Client: The target is a TNase-like domain-containing protein from Alphaproteobacteria, possibly just one domain of it, and the design is a 70-residue minibinder.

Target sequence: MLFIVFFCFVLSTSVQSQKLIKGKAKVIDGDTIHIGNNKIRLHGIDAPEQKQTCIFEGNEWNCGQDATFFLSNLINRKSVNCRVNDIDQYKRLVAVCFIDNININQLMIISGWAIAYRYYSKDFIKEEEIAKQNKIGIWRGSFEKPYIYRKKNK

Starting design: EEEEELIKKIMKIVKRHFKNFLKVFSYLEKNKKKNDSSKHNGDDEIEQLQILFRVFFRQLFADLYRVLQQ

Co-folded model of the target and the binder:
Amino acid sequence: MLFIVFFCFVLSTSVQSQKLIKGKAKVIDGDTIHIGNNKIRLHGIDAPEQKQTCIFEGNEWNCGQDATFFLSNLINRKSVNCRVNDIDQYKRLVAVCFIDNININQLMIISGWAIAYRYYSKDFIKEEEIAKQNKIGIWRGSFEKPYIYRKKNK
Amino acid sequence: EEEEELIKKIMKIVKRHFKNFLKVFSYLEKNKKKNDSSKHNGDDEIEQLQILFRVFFRQLFADLYRVLQQ
Repeated sequence: MLFIVFFCFVLSTSVQSQKLIKGKAKVIDGDTIHIGNNKIRLHGIDAPEQKQTCIFEGNEWNCGQDATFFLSNLINRKSVNCRVNDIDQYKRLVAVCFIDNININQLMIISGWAIAYRYYSKDFIKEEEIAKQNKIGIWRGSFEKPYIYRKKNK
Repeated sequence: EEEEELIKKIMKIVKRHFKNFLKVFSYLEKNKKKNDSSKHNGDDEIEQLQILFRVFFRQLFADLYRVLQQ
């Protein structure tokens, strides 16, 4: 009797895992933040790289910096709450993150500062379509997909 | 006149940012009401509006600043 109860208790405690990361965030770029020692990649989105430019009305503009700026202003030193979905090959936590009740990942897409990362997720395809149709953010002009830009600039 | 062209450029930027703000806010409100029909969401709507206002207007002012540096 006692042995069975002790065994069940030990199994129960060994299955618990921490899936939430909360704290002040340092913004690295439009899809990457750090909370303490945790490197967090925003699930399902792909933002222009920090040095990446876009084209609007024939002129280059620093859309990577502006995507980073938008995320920094959204966070605004508030506590960020991230729900971890996975760990990628670079040991980053892949997560959906929130400021209060605002889904940061969703807002980056609908505001036109990231594209949906369709290879890994279908979560934000509708938001991307709306941003594209309404020419919001980087959709105002033309741009190279961020993953293609990364391949050329490795 | 150069002044008129600058004003037109500024107005174009302002209109674009305001249109984008309204589209994003309307989308988030539509999705919020689907998930929750409670009247207690009034405080959440105000907070969401404040956050969206802050982020979109900072982008607007950054764009205007760049135009005025020309």

How does the binder sit?

Consultant: Structures and outcomes here all come from computer prediction, with nothing measured in a lab. Two binder helices meet a largely helical target surface. Helix 1 lies along the target's I110, I130 and I136. Helix 2 covers its F69, F70, L74, I102 and L107, with charged residues around the edges. This design is our baseline, and a variant replaces it only by improving on it.

Client: Take K23I, N31V, E47N and Q59I. The binder's K23 rests on the target's I130, N134 and I136, N31 grazes Q106, and E47 pairs with K78 near D100. Q59 lies against F69 and F70 and hydrogen-bonds to D66's backbone.

Consultant: The set is predicted to be harmless, but without a gain it isn't kept. I23 loses the target's I130, V31 still grazes Q106, and N47 trades its salt bridge for a hydrogen bond to D100. I59 retains both aromatic contacts, so that position appears to tolerate a nonpolar side chain.

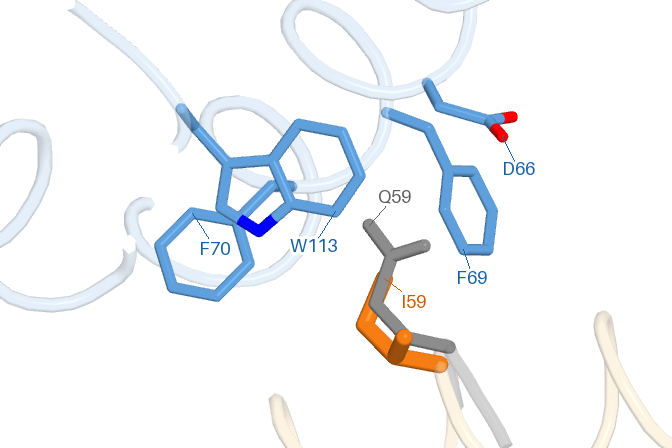
Q59I beside the target's D66, F69, F70 and W113, with the old side chain gray, the new one orange and target residues blue. Only one of the repeated predictions is pictured each time, with dashes for its possible hydrogen bonds; some don't hold up in repeat predictions, and the text doesn't count them.

Client: What about N20Y with F56Q? The binder's N20 touches the target's I136, and its F56 meets F70.

Consultant: The modelled interface deteriorates severely, leaving no reliable placement for the binder. Glutamine may be too polar to replace a ring against the target's F70, or tyrosine may crowd I136.

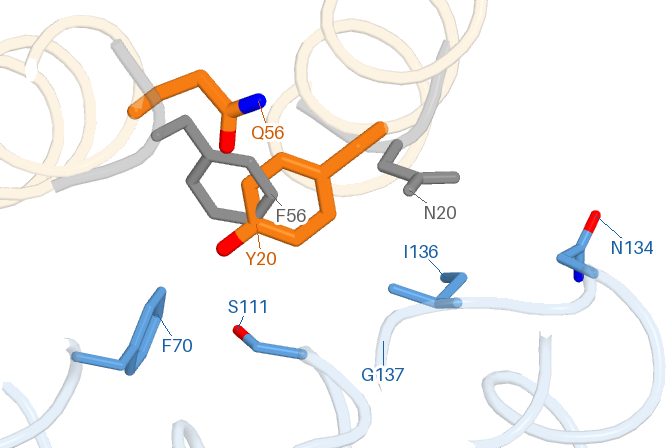
N20Y and F56Q laid onto the earlier design's pose, with the target's F70, S111, N134, I136 and G137.

Client: And K19E with D44N? The binder's K19 brushes the target's N134, while D44 hydrogen-bonds to N101.

Consultant: The predicted effect is negative. N44 keeps the bond, and E19 has no stable partner. The binder's K23 gains a hydrogen bond to N134 but leaves I130 and I136, and Q59 leaves F69. That lost packing may be the cost.

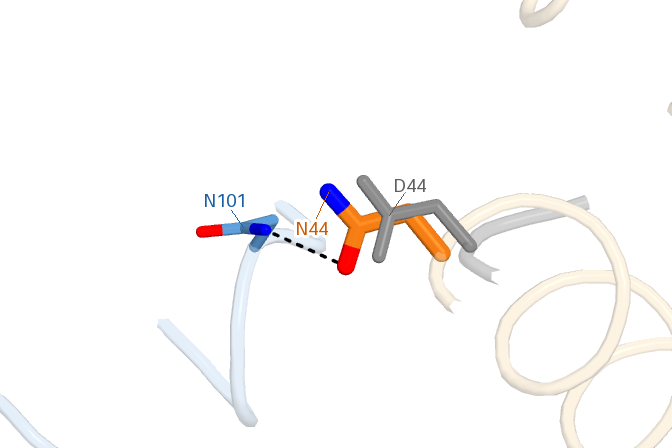
D44N beside the target's N101.

Client: Consider Q48I and R66N. The binder's Q48 sits against the target's I102, and R66 forms a salt bridge with the target's D66.

Consultant: Together they are predicted to be very harmful. I48 still meets I102, but neutral, shorter N66 loses the bridge, and contacts with the target's N101, L107 and I136 fade. The missing charge pair is a plausible cause, though Q48I could contribute.

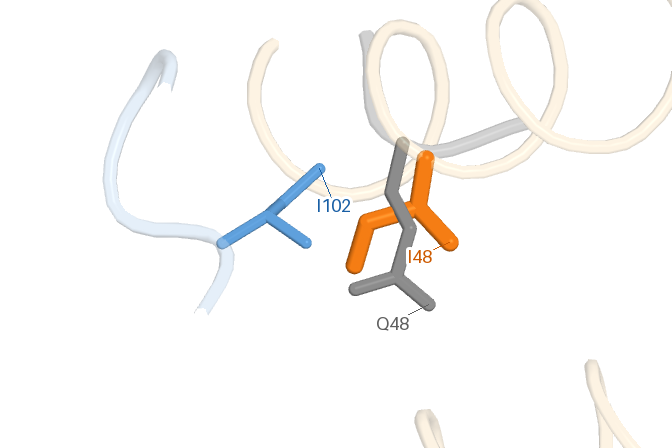
Q48I beside the target's I102.

Client: How about K23L, I51L, R54I and F56T? The binder's K23 contacts the target's I130, N134 and I136, I51 meets I102, and F56 meets F70. R54 touches N76 and hydrogen-bonds to the backbone of N73 and L74.

Consultant: The predicted effect is strongly negative. L23 loses the target's I136, L51 shifts to L74, and neither I54 nor T56 holds a contact. Threonine is probably too small to cover F70, but any of the four changes could share responsibility.

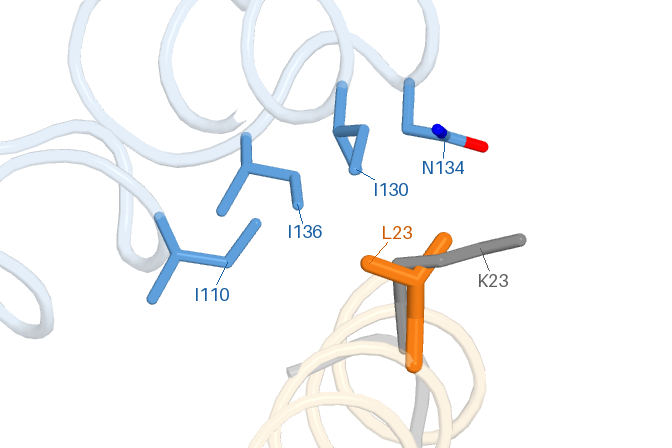
K23L among the target's I110, I130, N134 and I136.

Client: Suppose we make Y27E and A62K. The binder's Y27 lies across the target's I110, E127 and I130, hydrogen-bonding to E127. A62 just reaches F69.

Consultant: The modelled interface holds about level, so the baseline stays. E27 keeps the two isoleucines but loses E127. K62 lies against the target's F69 and forms a salt bridge with D66, so a gain there may offset a loss at 27.

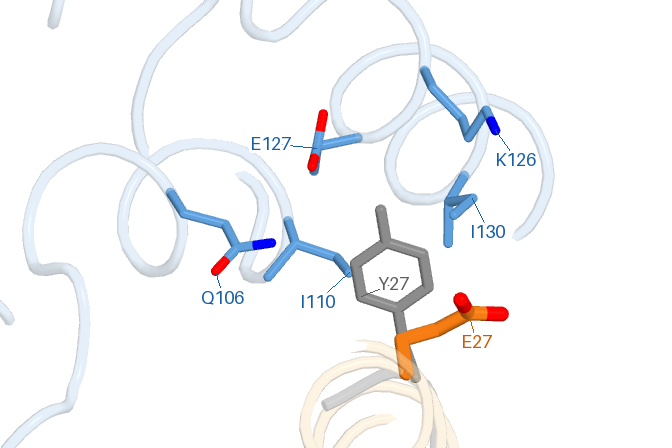
Y27E with the target's Q106, I110, K126, E127 and I130.

Client: What follows from N20D, K32W, V55Q and F56L? The binder's N20 touches the target's I136, K32 has no regular partner, V55 nestles against F70, N73 and L74, and F56 meets F70.

Consultant: They are predicted to be highly harmful, and no dependable pose emerges. Polar glutamine and smaller leucine may spoil the hydrophobic cover over the target's F70, although the other two changes cannot be cleared.

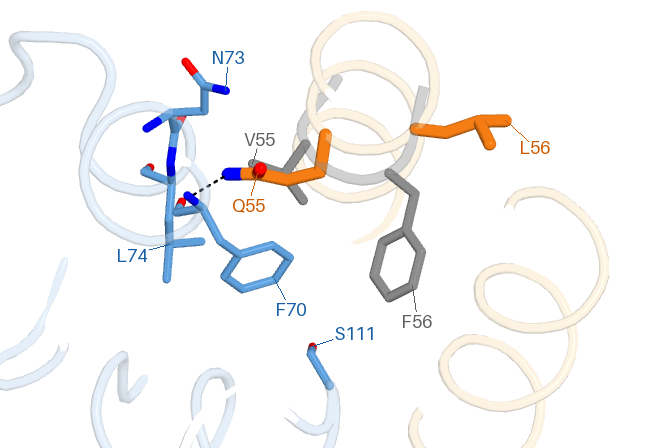
V55Q and F56L with the target's F70, N73, L74 and S111.

Client: Take K19R with K23I. The binder's K19 skims the target's N134, and K23 rests on I130, N134 and I136.

Consultant: The predicted effect is neutral, and neither is adopted here. R19 hydrogen-bonds to the target's N134 backbone, while I23 keeps N134 and I136. Hydrogen bonds to N101 and N73 disappear elsewhere. Position 23 seems able to do without its charge.

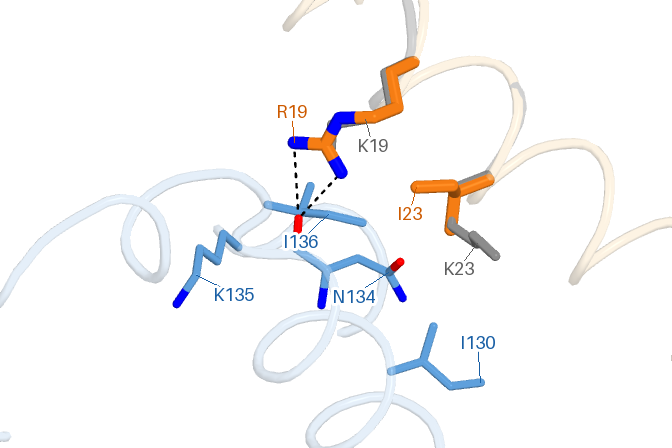
K23I and K19R with the target's I130, N134, K135 and I136.

Client: And K12Q with L28Y? The binder's K12 makes a salt bridge with the target's E57, and L28 lightly contacts Q106 and L107.

Consultant: This pair is predicted to be harmless, leaving the baseline in place. Q12 gives up the bridge, while Y28 hydrogen-bonds to the target's Q106 and leans on L107. Either the bridge matters little or the larger ring compensates.

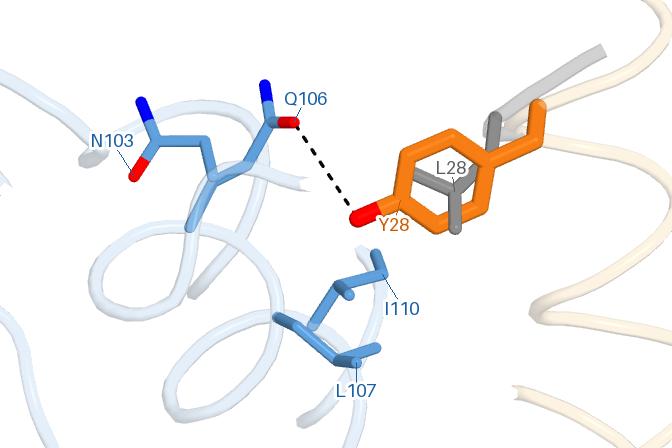
L28Y with the target's N103, Q106, L107 and I110.

Client: What about K12R, D44P, F56M and R58W? The binder's K12 pairs with the target's E57, D44 bonds to N101, and F56 meets F70. R58 lies along F69 and N73, hydrogen-bonding to the latter.

Consultant: The modelled interface deteriorates. R12, P44 and M56 have no lasting contacts, and W58 retains only N73. The binder's Q59 also loses D66 and F69. Thinner coverage of the target's two phenylalanines is a likely contributor.

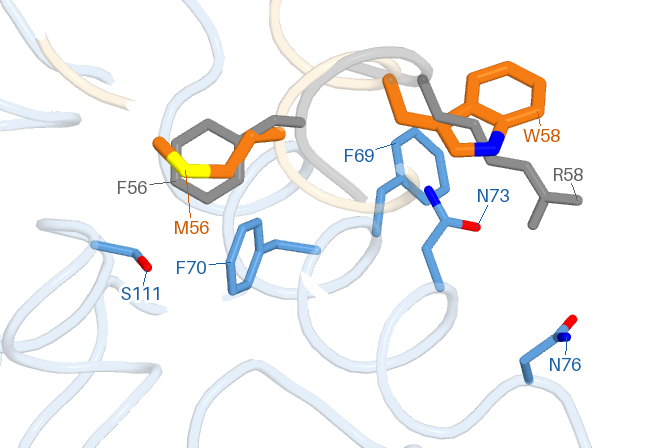
R58W and F56M with the target's F69, F70, N73, N76 and S111.

Client: Consider R54K and R58K. The binder's R54 touches the target's N76 and bonds to the backbone of N73 and L74. R58 rests on F69 and bonds to N73.

Consultant: The pair is predicted to be helpful and becomes the baseline. K54 only grazes N76, K58 still lies on F69 and N73, and the binder's A62 settles against F69. Slimmer lysines may let the helix seat better, but with hydrogen bonds lost, the contacts don't readily explain the gain.

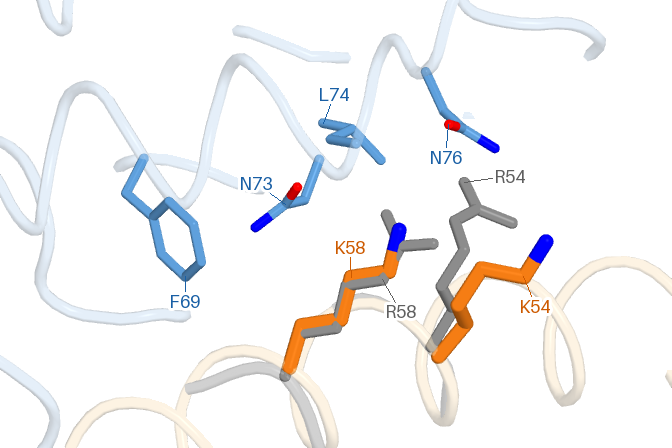
R58K and R54K with the target's F69, N73, L74 and N76.

Client: From there, what do K58L and Q59F do? The binder's K58 covers the target's F69 and N73. Q59 now touches F70 and W113 and bonds to D66's backbone.

Consultant: The predicted effect is sharply negative. F59 contacts the target's D66, F69, F70 and W113, yet L58 and A62 both lose F69. The bulky ring may displace its neighbours, or leucine may lack lysine's reach.

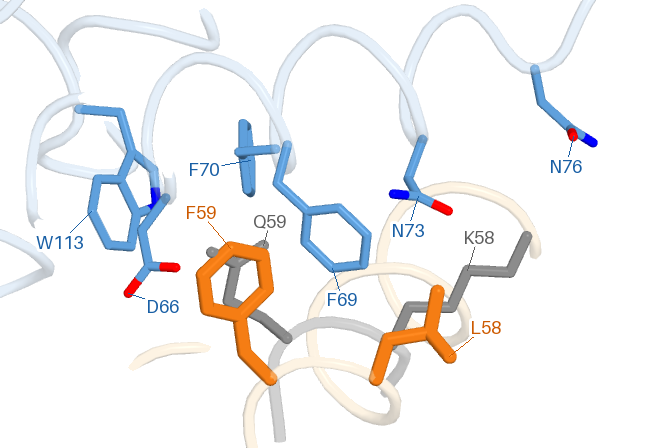
Q59F and K58L with the target's D66, F69, F70, N73, N76 and W113.

Client: How about K12R with L52E? The binder's K12 pairs with the target's E57, and L52 sits against L107.

Consultant: The modelled interface deteriorates drastically, with no trustworthy pose left. Burying a negative charge against the target's L107 is the likelier cause, since K12R appeared earlier in a variant that still docked.

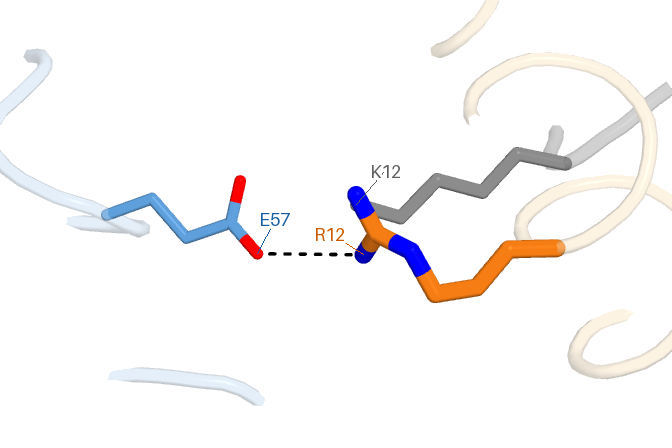
K12R beside the target's E57.

Client: And D44S with I51L? The binder's D44 now hardly reaches the target's N101, and I51 rests on I102.

Consultant: They are predicted to be harmless and aren't carried forward. S44 stays marginal, while L51 moves to the target's L74 and K78. That hydrophobic patch seems to accept either side chain.

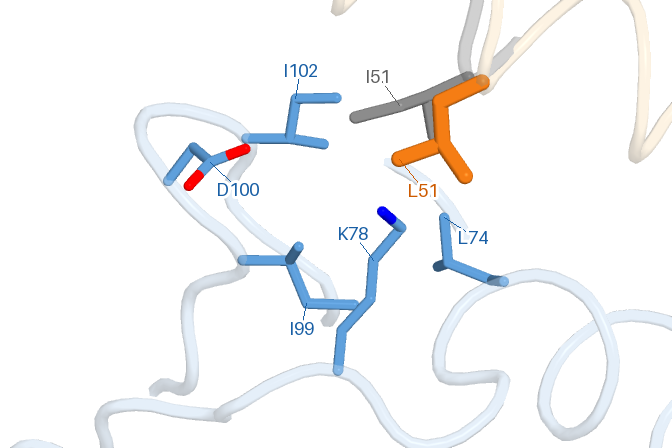
I51L with the target's L74, K78, I99, D100 and I102.

Client: Take K23I, Q59I, A62R and D63E. The binder's K23 contacts the target's I130, N134 and I136. Q59 touches F70, W113 and D66's backbone, A62 meets F69, and D63 pairs with R140 but sits near the like-charged D66.

Consultant: The modelled interface improves, and all four join the baseline. I23 holds the target's N134 and I136, and I59 lies against D66, F69 and W113. R62 bridges to D66 while covering F69, and E63 keeps R140 without the close repulsion. K23I and Q59I appeared in a neutral variant before, so better charge matching may be the difference, though no change is isolated.

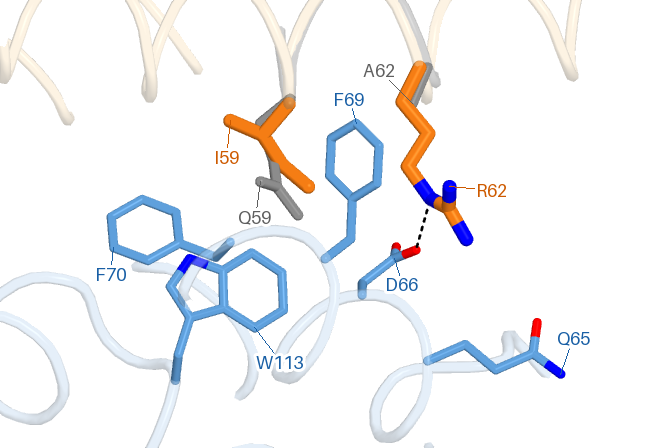
Q59I and A62R with the target's Q65, D66, F69, F70 and W113.

Client: What about N20M and R62K? The binder's N20 touches the target's I136, and R62 pairs with D66 and rests on F69.

Consultant: The predicted effect is negative. Both new residues keep those partners, while the binder's K19 loses N134, V55 loses N73 and I59 exchanges D66 for F70. The helices may shift a little, but the contacts give no clear cause.

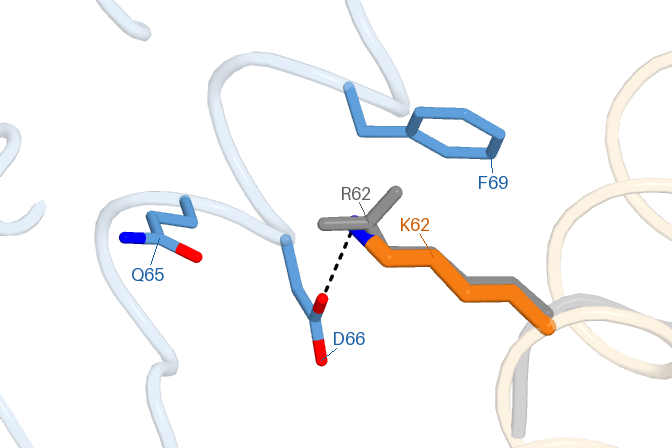
R62K with the target's Q65, D66 and F69.

Client: Which design comes out best overall?

Consultant: The one carrying K23I, R54K, R58K, Q59I, A62R and D63E. Its interface is confidently predicted and improves on the start, though real binding is unknown.

Final design: EEEEELIKKIMKIVKRHFKNFLIVFSYLEKNKKKNDSSKHNGDDEIEQLQILFKVFFKILFRELYRVLQQ

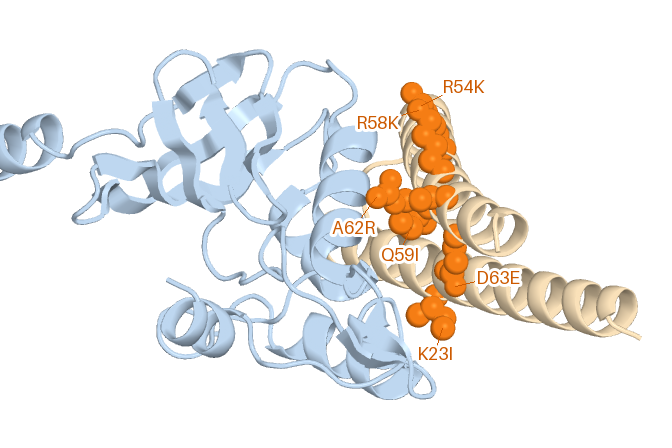
The final complex, with the target pale blue, the binder pale orange and side chains that differ from the start as orange spheres.

Client: So what does this target want from a binder?

Consultant: The predictions favor a hydrophobic centre on helix 2: binder I51 near the target's I102, L52 on L107, and V55 and F56 on F70, with leucine tolerated at 51. On helix 1, the binder's N20, I23, V24 and Y27 cover the target's I110, I130 and I136, and 23 accepts lysine or isoleucine.

Around that centre, they favor lysines at binder positions 54 and 58 together, isoleucine at 59 beside the target's F69 and W113, arginines at 62 and 66 facing its D66, and glutamate at 63 facing its R140.

They disfavor polar or charged residues at binder positions 52, 55 and 56, combining leucine at 58 with phenylalanine at 59, and losing R66. Every variant replacing the binder's F56 or N20 fares worse too. These changes all come in combinations, so each warning about a single position remains an inference.